# Mutating an antibody against a bacterial DUF5615 domain-containing protein

Target sequence: MKVEQRQMIERVIAREAIKGLLADDFKISVFDGEQTTLADSIDAAAIEAAMFTTDEDQLHVTHKHVNEKGWVLFIYGNDGHDVIADHTTNMEQSLKGASELADKIADEDPATLAQVLANLAQDLAREDHLPAD

Starting antibody Fv, numbered sequentially along each chain: VH: DVQLQESGPSLVKPSQTLSLTCSVTGDTFGNPQGSWIRKFPGNRLEYMGYVDVNDETFYNPSLKSRISITRDTSKNQYYLDLNSVTTEDTATYYCANNINKYWGQGTLVTVSA VL: DIVLTQSPATLSVTPGNSVSLSCRASQSIRYKLHWYQQKSHESPRLLIKYTSKLASGIPSRFSGSGSGTDFTLSINSVETEDFGMYFCQQSDSPPSTFGGGTKLEIK

Folding the sequences together gives this model.
């Protein structure tokens, strides 16, 4: 798998994770392993733009309305579909879409995967506001 | 930088409760979860459990409900209580975070009459 | 519980030579395998996280590889400060578990 394809896989899974977290009313801070690069955001584009600058990101989340917190650990540079390395157990529901996408990508044969990646690349290029599945 | 330090008794009698404190200093951003690990004589490591940012806990089944891990966010401290100890609980006890690089220095606790 | 079997139990090496340490899991742990070094009277030190990611401040002579059930820690050109105990840890399936360790000693 080429680096560009792996990075696209990592990015589309991250977009699904951000989407799920925001849909469940979390605010998201981005910690790049050294410093917080964005704090308490609900802006999906800004959150994604703050990520991918180091070999890891941690999304630290706080709920808008109740006293609930969590984190999601991203580790870049392996197989792409494994980009979400760990998270607090209470994030499992919010990450369901990202986890299902990751499993789908992991299970694809090489020929089908090439077409899935081509479709995802087209959807990312067309992007209005939301990442495509 | 984040620093962790264990404190508590070095000697505990059988059947008593072992109580330890992990004090955290420095920026804990990205390190909200407290874990306890122990190392037995003979270099065997055992993951004991954790408390997360929501005060949800996980305990190793091997400890059979003898264990309690709690935290006090106002003091930046985690606590370990291990009930009904025996000489087999003699170990060096560490606090740590499973996703972080930070470990305490460890504290040797001896359980003997 | 997932059992991690480390081999060999003891590995004797002359400084300057390279070594590989094995960790085998009783079931797949995907990439959630971590390596620690522990010297006498010290706390464990994280070397490698998530199979292959070098922890901050760890020399590049350390590397990790593997996936699923079979994992390897490699030390290229062992230095005298590298002698001590090495442990693997899995974080894929609760409870998290450690291997029994490999002692790296001077030949």
């Amino acid at each position: 798998m080429k680096v560009e394809q792996r990075q696209m896989i990592e990015r589309v899974i991250a977009r699904e994770a951000i989407k799920g977290l925001l849909a469940d009313d979390f605010k998201i801070s981005v910690f790049d392993g050294e410093q917080t690069t964005l704090a308490d955001s609900i802006d999906a584009a800004a959150i994604e733009a703050a990520m991918f600058t180091t070999d890891e990101d941690q999304l630290h989340v706080t709920h808008k309305h109740v006293n609930e917190k969590g984190w999601v650990l991203f580790i870049y540079g392996n197989d792409g579909h494994d980009v979400i390395a760990d998270h607090t157990t209470n994030m499992e529901q919010s990450l369901k879409g990202a986890s299902e996408l990751a499993d789908k990508i992991a299970d694809e044969d090489p020929a089908t995967l090439a077409q899935v990646l081509a479709n995802l690349a087209q959807d990312l290029a067309r992007e209005d506001h939301l990442p495509a599945d | 930088d984040v620093q962790l330090q264990e404190s508590g008794p070095s000697l505990v009698k059988p059947s008593q409760t072992l109580s330890l404190t992990c004090s955290v200093t420095g920026d804990t951003f990205g390190n909200p979860q407290g874990s306890w690990i122990r190392k037995f004589p003979g270099n065997r490591l055992e993951y004991m459990g954790y408390v997360d940012v929501n005060d949800e806990t996980f305990y190793n089944p091997s400890l059979k409900s003898r264990i309690s891990i709690t935290r006090d966010t106002s003091k930046n401290q985690y606590y370990l209580d291990l009930n009904s100890v025996t000489t087999e609980d003699t170990a060096t006890y560490y606090c740590a975070n499973n996703i972080n690089k930070y470990w305490g220095q460890g504290t040797l606790v001896t359980v003997s009459a | 519980d997932i059992v991690l079997t480390q081999s060999p139990a003891t590995l004797s090496v002359t400084p300057g030579n390279s070594v590989s340490l094995s960790c085998r899991a009783s079931q797949s742990i995907r990439y959630k395998l971590h390596w620690y070094q522990q010297k006498s009277h010290e706390s464990p030190r994280l070397l490698i996280k998530y199979t292959s990611k070098l922890a901050s401040g760890i020399p590049s002579r350390f590397s990790g590889s593997g996936s699923g059930t079979d994992f390897t820690l490699s030390i290229n050109s062992v230095e005298t400060e590298d002698f001590g105990m090495y442990f693997c840890q899995q974080s894929d399936s609760p409870p998290s578990t450690f291997g029994g360790g490999t002692k790296l000693e001077i030949k």

All structures and outcomes here are computed predictions and may not reflect real binding.

## Heavy-chain Asn54Leu + light-chain Tyr50His

This mutant was predicted to bind far more loosely than the starting antibody, the first reference. Heavy-chain Asn54 had hydrogen-bonded to the backbone of target Lys69, which leucine's side chain cannot do. Light-chain Tyr50 had rested on target Leu73, Ile75 and Ala85, a hydrophobic patch that may suit histidine less well. No reliable pose emerged, and the reference stood.

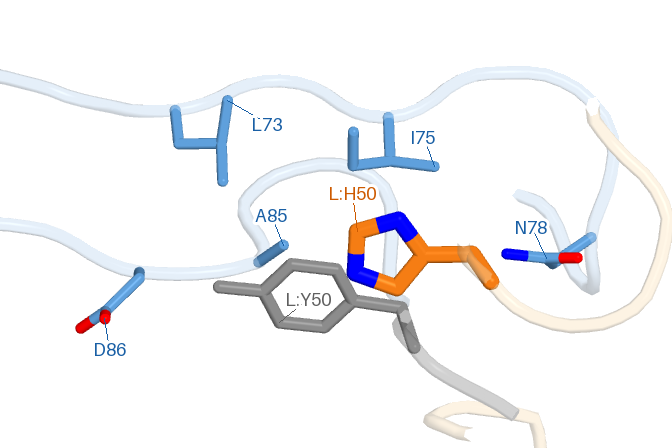
Light-chain Tyr50His near target Leu73, Ile75 and Ala85, with the old side chain gray, the new one orange and target residues blue. Each close-up shows one of several predicted models, with close polar atoms joined by dashes; the discussion ignores those that don't recur across predictions.

## Heavy-chain Gln33Arg + light-chain Tyr50Val

The pair was predicted to enhance affinity and became the reference. In CDR-H1, Gln33 had only grazed target Trp71, whereas the longer, positively charged arginine formed a salt bridge with target Asp86 and a hydrogen bond to the target's His87 backbone. Light-chain Val50 kept target Ile75 and Ala85 but lost Leu73. The arginine plausibly drove the gain, though it was not tested alone.

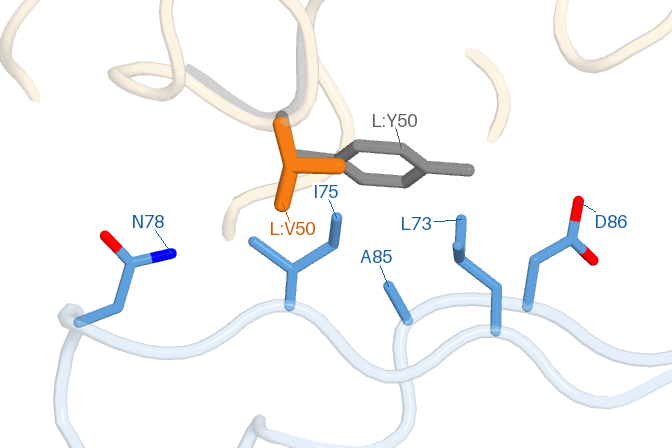
Light-chain Tyr50Val beside target Leu73, Ile75 and Ala85.

## Heavy-chain Phe29Arg + Asp52Asn + Asn98Asp + light-chain Tyr31Val

This mutant was expected to bind far less strongly than the reference and was dropped. Heavy-chain Phe29 had packed against target Phe31 and His60, while Asp52 and Asn98 had made only glancing contacts. Light-chain Tyr31 had hydrogen-bonded to target Asp79, which valine's side chain cannot do. With four changes and no trustworthy pose, the cause remained unclear.

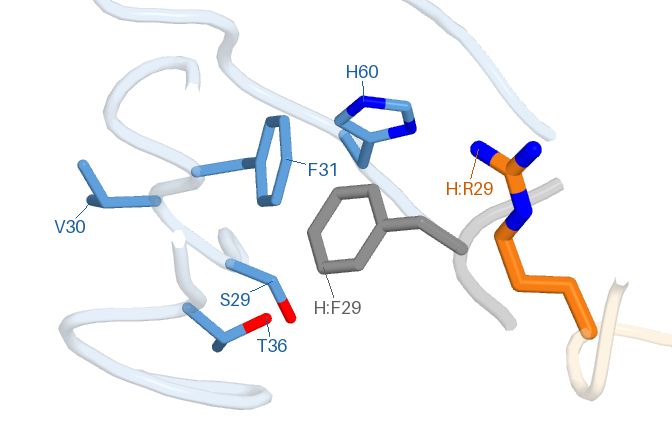
Heavy-chain Phe29Arg near target Phe31 and His60, with the mutant laid onto the earlier pose.

## Heavy-chain Tyr50Val + Asp52Arg

There was reason to expect much weaker binding from this pair, which was discarded. Both original residues had merely brushed target Thr89, and Asp52 also target Thr88. Such light contacts do not explain why the mutant lacked a dependable pose, although reversing a charge may have disturbed CDR-H2.

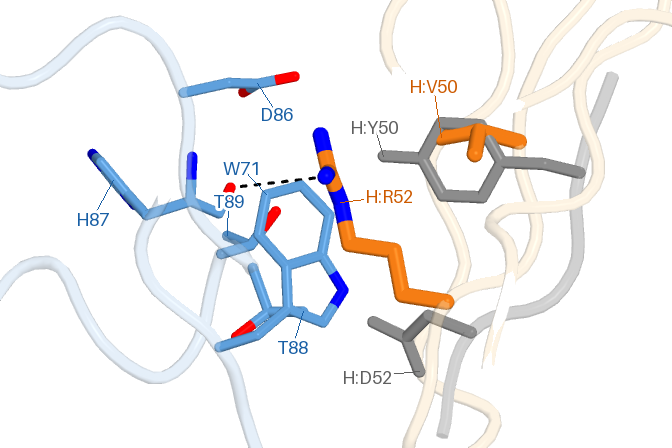
Heavy-chain Tyr50Val and Asp52Arg near target Thr88 and Thr89.

## Heavy-chain Asp52Pro + Ile99Phe

Bearing these mutations, the antibody was predicted to bind far less strongly, and neither was kept. Ile99 in CDR-H3 had packed against target Trp71 and Leu73. Phenylalanine may have been too bulky there, or proline may have strained CDR-H2, but no reliable pose was available to tell.

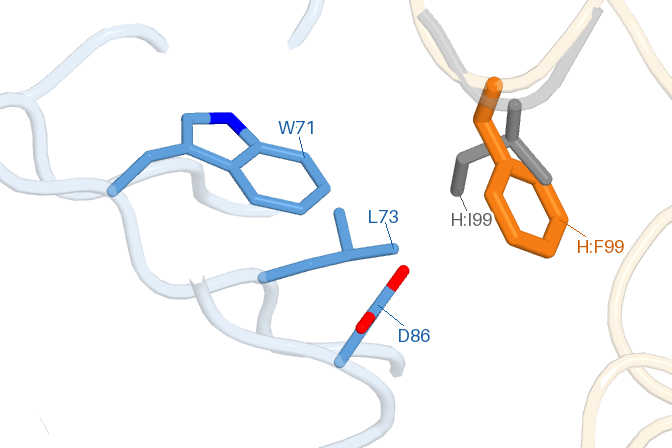
Heavy-chain Ile99Phe near target Trp71 and Leu73, with the mutant laid onto the earlier pose.

## Heavy-chain Gly34Trp + light-chain Val50Tyr

This mutant was modelled as binding more tightly and became the reference. The restored light-chain tyrosine again reached target Leu73, and light-chain Lys32 gained packing on target Ala85. Heavy-chain Ile99 lost its contact with target Trp71, and light-chain Ser52 its hydrogen bond to target Asn78. Neither glycine nor tryptophan at heavy-chain 34 touched the target steadily, so any contribution was presumably indirect.

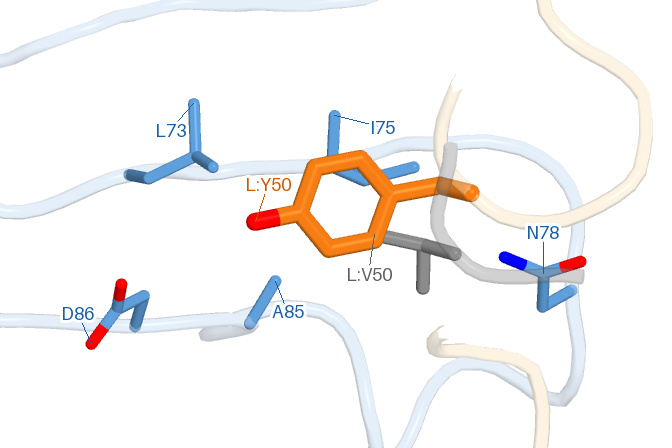
Light-chain Val50Tyr beside target Leu73, Ile75 and Ala85.

## Heavy-chain Arg33Ile + Tyr50Asp

This pair was predicted to lower affinity sharply and was dropped. Isoleucine could replace neither arginine's salt bridge with target Asp86 nor its hydrogen bond to target His87, and neither new residue made steady contact. Light-chain packing on target Asn78 and Ala85 also diminished. The result fitted an anchoring role for Arg33, without isolating it.

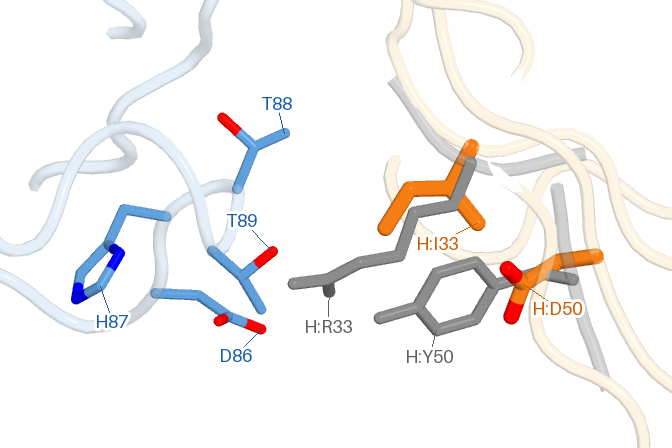
Heavy-chain Arg33Ile and Tyr50Asp near target Asp86, His87 and Thr89.

## Heavy-chain Pro32Gly + Val53Ala + Asn54Asp + light-chain Tyr31Asp

The mutant was expected to bind far less strongly than the reference, which stayed. It adopted a different pose. Shrinking heavy-chain Pro32 and Val53 removed packing on target Trp71 and Lys69, respectively, although Asp54 formed a salt bridge with that lysine. Light-chain Asp31 lost all of tyrosine's contacts, possibly repelled by target Asp79 and Asp82.

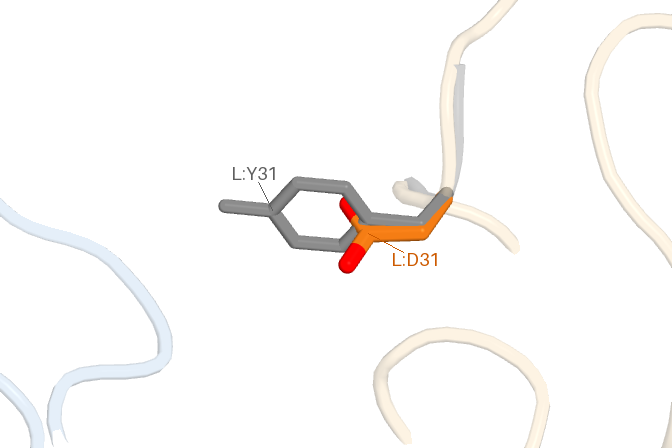
Light-chain Tyr31Asp, with the old binder laid onto the new pose and no target residue close enough to draw.

## Heavy-chain Pro32Asp + light-chain Lys49Leu

The predictions pointed to much weaker binding, so both mutations were left behind. Heavy-chain Asp32 scarcely met target Trp71, where proline had packed, and light-chain Leu49 lost the framework lysine's salt bridge with target Glu56. Each change probably mismatched its surroundings, putting charge beside an aromatic ring or removing an acid's partner. Heavy-chain Asn31 and Arg33 gained packing on target Trp71, apparently without compensating.

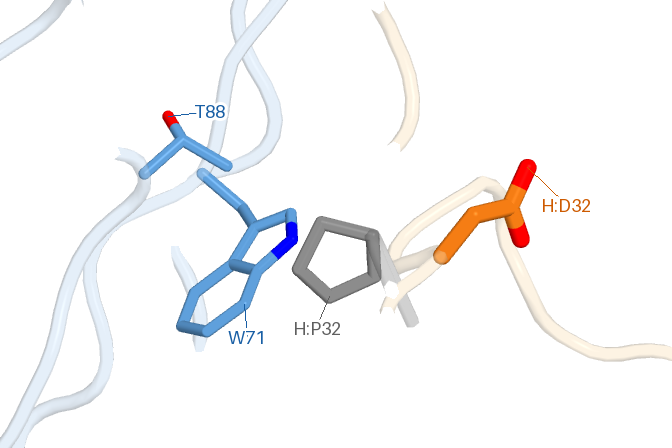
Heavy-chain Pro32Asp near target Trp71 and Thr88.

## Heavy-chain Phe29Val + Pro32Ile

With these mutations, predicted binding strength was about unchanged, and the reference stayed. Ile32 preserved packing on target Trp71, and Val29 met target Phe31, which Phe29 no longer touched steadily. Heavy-chain Arg33 and Asp52 gained contacts with target Trp71, but hydrogen bonds to target His87 and Asn90 disappeared. Gains and losses seemingly balanced.

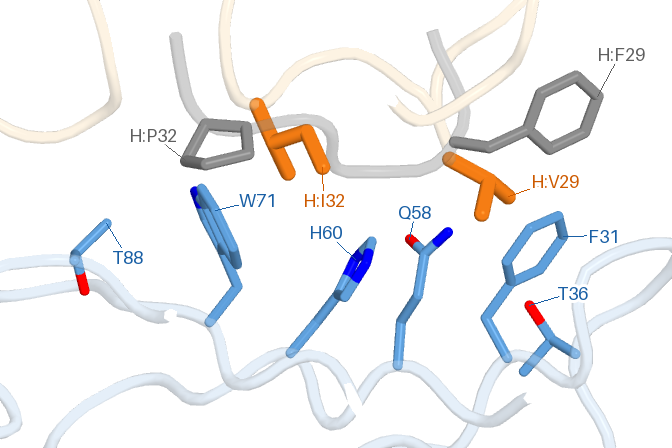
Heavy-chain Phe29Val and Pro32Ile near target Phe31 and Trp71.

## Heavy-chain Gly30His + Pro32Val + Val53Phe + light-chain Tyr31Thr

This mutant was predicted to bind more tightly, and all four mutations entered the reference. Heavy-chain His30 packed on target Phe31, and Val32 retained target Trp71. Where valine had reached only target Lys69, the broad ring of heavy-chain Phe53 also covered Gly70, Trp71 and Thr88.

Light-chain Thr31 covered less surface than tyrosine but packed on target Asn78 and hydrogen-bonded to target Asp82, as suits a small hydroxyl-bearing residue. Light-chain Tyr50, through its backbone, and Ser52 gained hydrogen bonds to target Asn78, while heavy-chain Asn54 lost one to target Asn90. No single mutation could be credited.

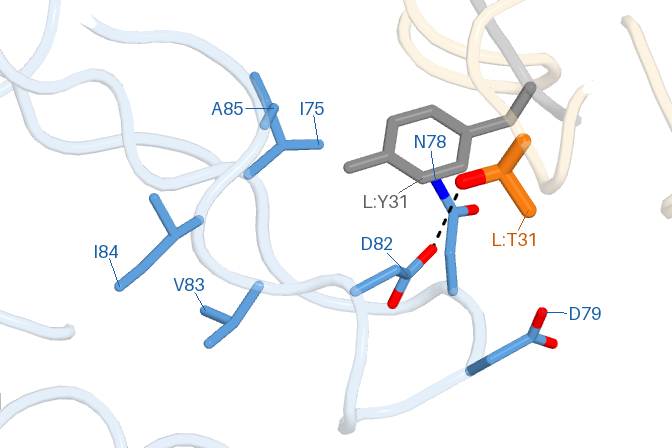
Light-chain Tyr31Thr near target Asn78, Asp79 and Asp82.

## Heavy-chain Asp52Val + Asn54Gln + light-chain Thr31His + Tyr50Leu

This combination was computed to be strongly affinity-lowering and was dropped. It altered heavy-chain Asn54, partner of the target's Lys69 backbone, and both light-chain residues contacted target Asn78. Glutamine and leucine preserve polarity and hydrophobicity, respectively, but change shape. That may have mattered, though the absence of a credible pose left it unresolved.

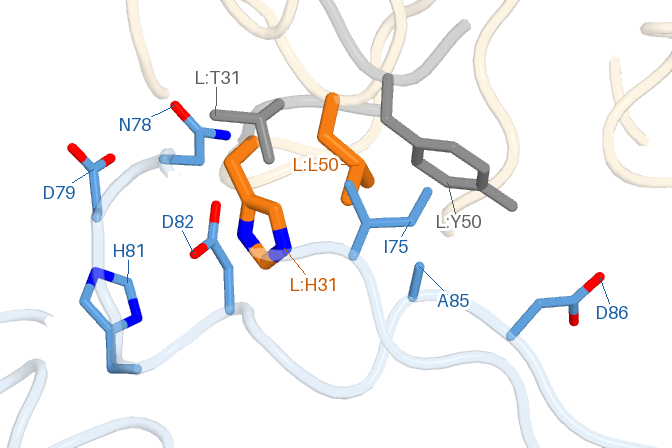
Light-chain Thr31His and Tyr50Leu near target Ile75, Asn78, Asp82 and Ala85.

## Heavy-chain Arg33Lys + Tyr50Arg + light-chain Tyr50Asp + Ser52Phe

The mutant was expected to bind far less strongly than the reference and was set aside. No reliable pose emerged. Heavy-chain Lys33 kept the charge but lacked arginine's forked tip, which had bridged target Asp86 and His87. Light-chain Asp50 brought charge to a hydrophobic site, and Phe52 could not reproduce serine's hydrogen bond to target Asn78. Any of the four changes might have contributed.

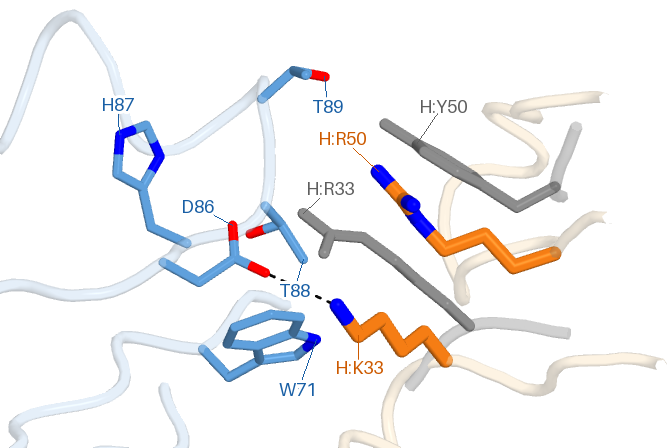
Heavy-chain Arg33Lys and Tyr50Arg near target Asp86, His87 and Thr89.

## Light-chain Ser52Leu + Lys53Arg

There was reason to expect neither stronger nor weaker binding, and the reference stayed. Leu52 replaced a hydrogen bond to target Asn78 with packing. Lys53 had packed on target Ile75 and Gly77 and bonded to the Tyr76 backbone, whereas Arg53 formed a salt bridge with target Asp55. The exchanges appeared roughly equivalent.

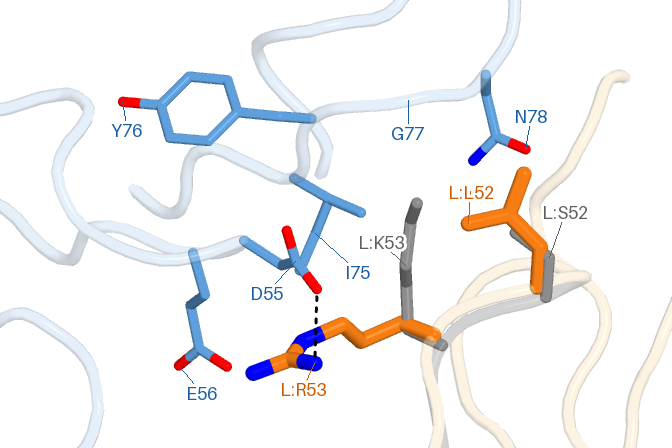
Light-chain Ser52Leu and Lys53Arg near target Asp55, Tyr76 and Asn78.

## The resulting antibody and the target's preferences

The best design carried heavy-chain Gly30His + Pro32Val + Gln33Arg + Gly34Trp + Val53Phe and light-chain Tyr31Thr. It had a confidently modelled interface and was predicted to bind far better than the starting antibody.

Final sequence: VH: DVQLQESGPSLVKPSQTLSLTCSVTGDTFHNVRWSWIRKFPGNRLEYMGYVDFNDETFYNPSLKSRISITRDTSKNQYYLDLNSVTTEDTATYYCANNINKYWGQGTLVTVSA VL: DIVLTQSPATLSVTPGNSVSLSCRASQSIRTKLHWYQQKSHESPRLLIKYTSKLASGIPSRFSGSGSGTDFTLSINSVETEDFGMYFCQQSDSPPSTFGGGTKLEIK

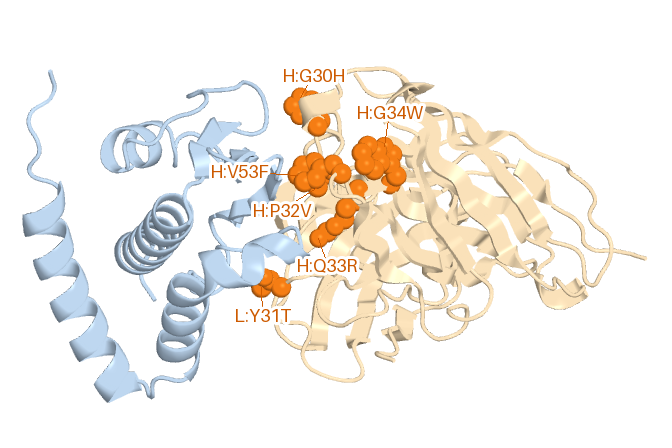
The final complex, with the target pale blue, the antibody pale orange and side chains differing from the start as orange spheres.

The predictions favor nonpolar packing on the target's strands: proline, valine or isoleucine at heavy-chain 32, Phe53 and Ile99 around target Trp71, and light-chain Tyr50 over target Leu73, Ile75 and Ala85. They also favor positive partners for target acids, namely heavy-chain Arg33 for Asp86 and light-chain Lys49 for Glu56. Hydrogen bonds from heavy-chain Asn54 to the target's Lys69 backbone and light-chain Thr31 to target Asp82 complete the pattern.

They disfavor aspartate at heavy-chain 32 or light-chain 31 and 50, and replacing heavy-chain Arg33, Tyr50, Asp52 or Asn54, even though Tyr50 and Asp52 made little contact. Every mutant combined several changes, so these preferences remain inferences.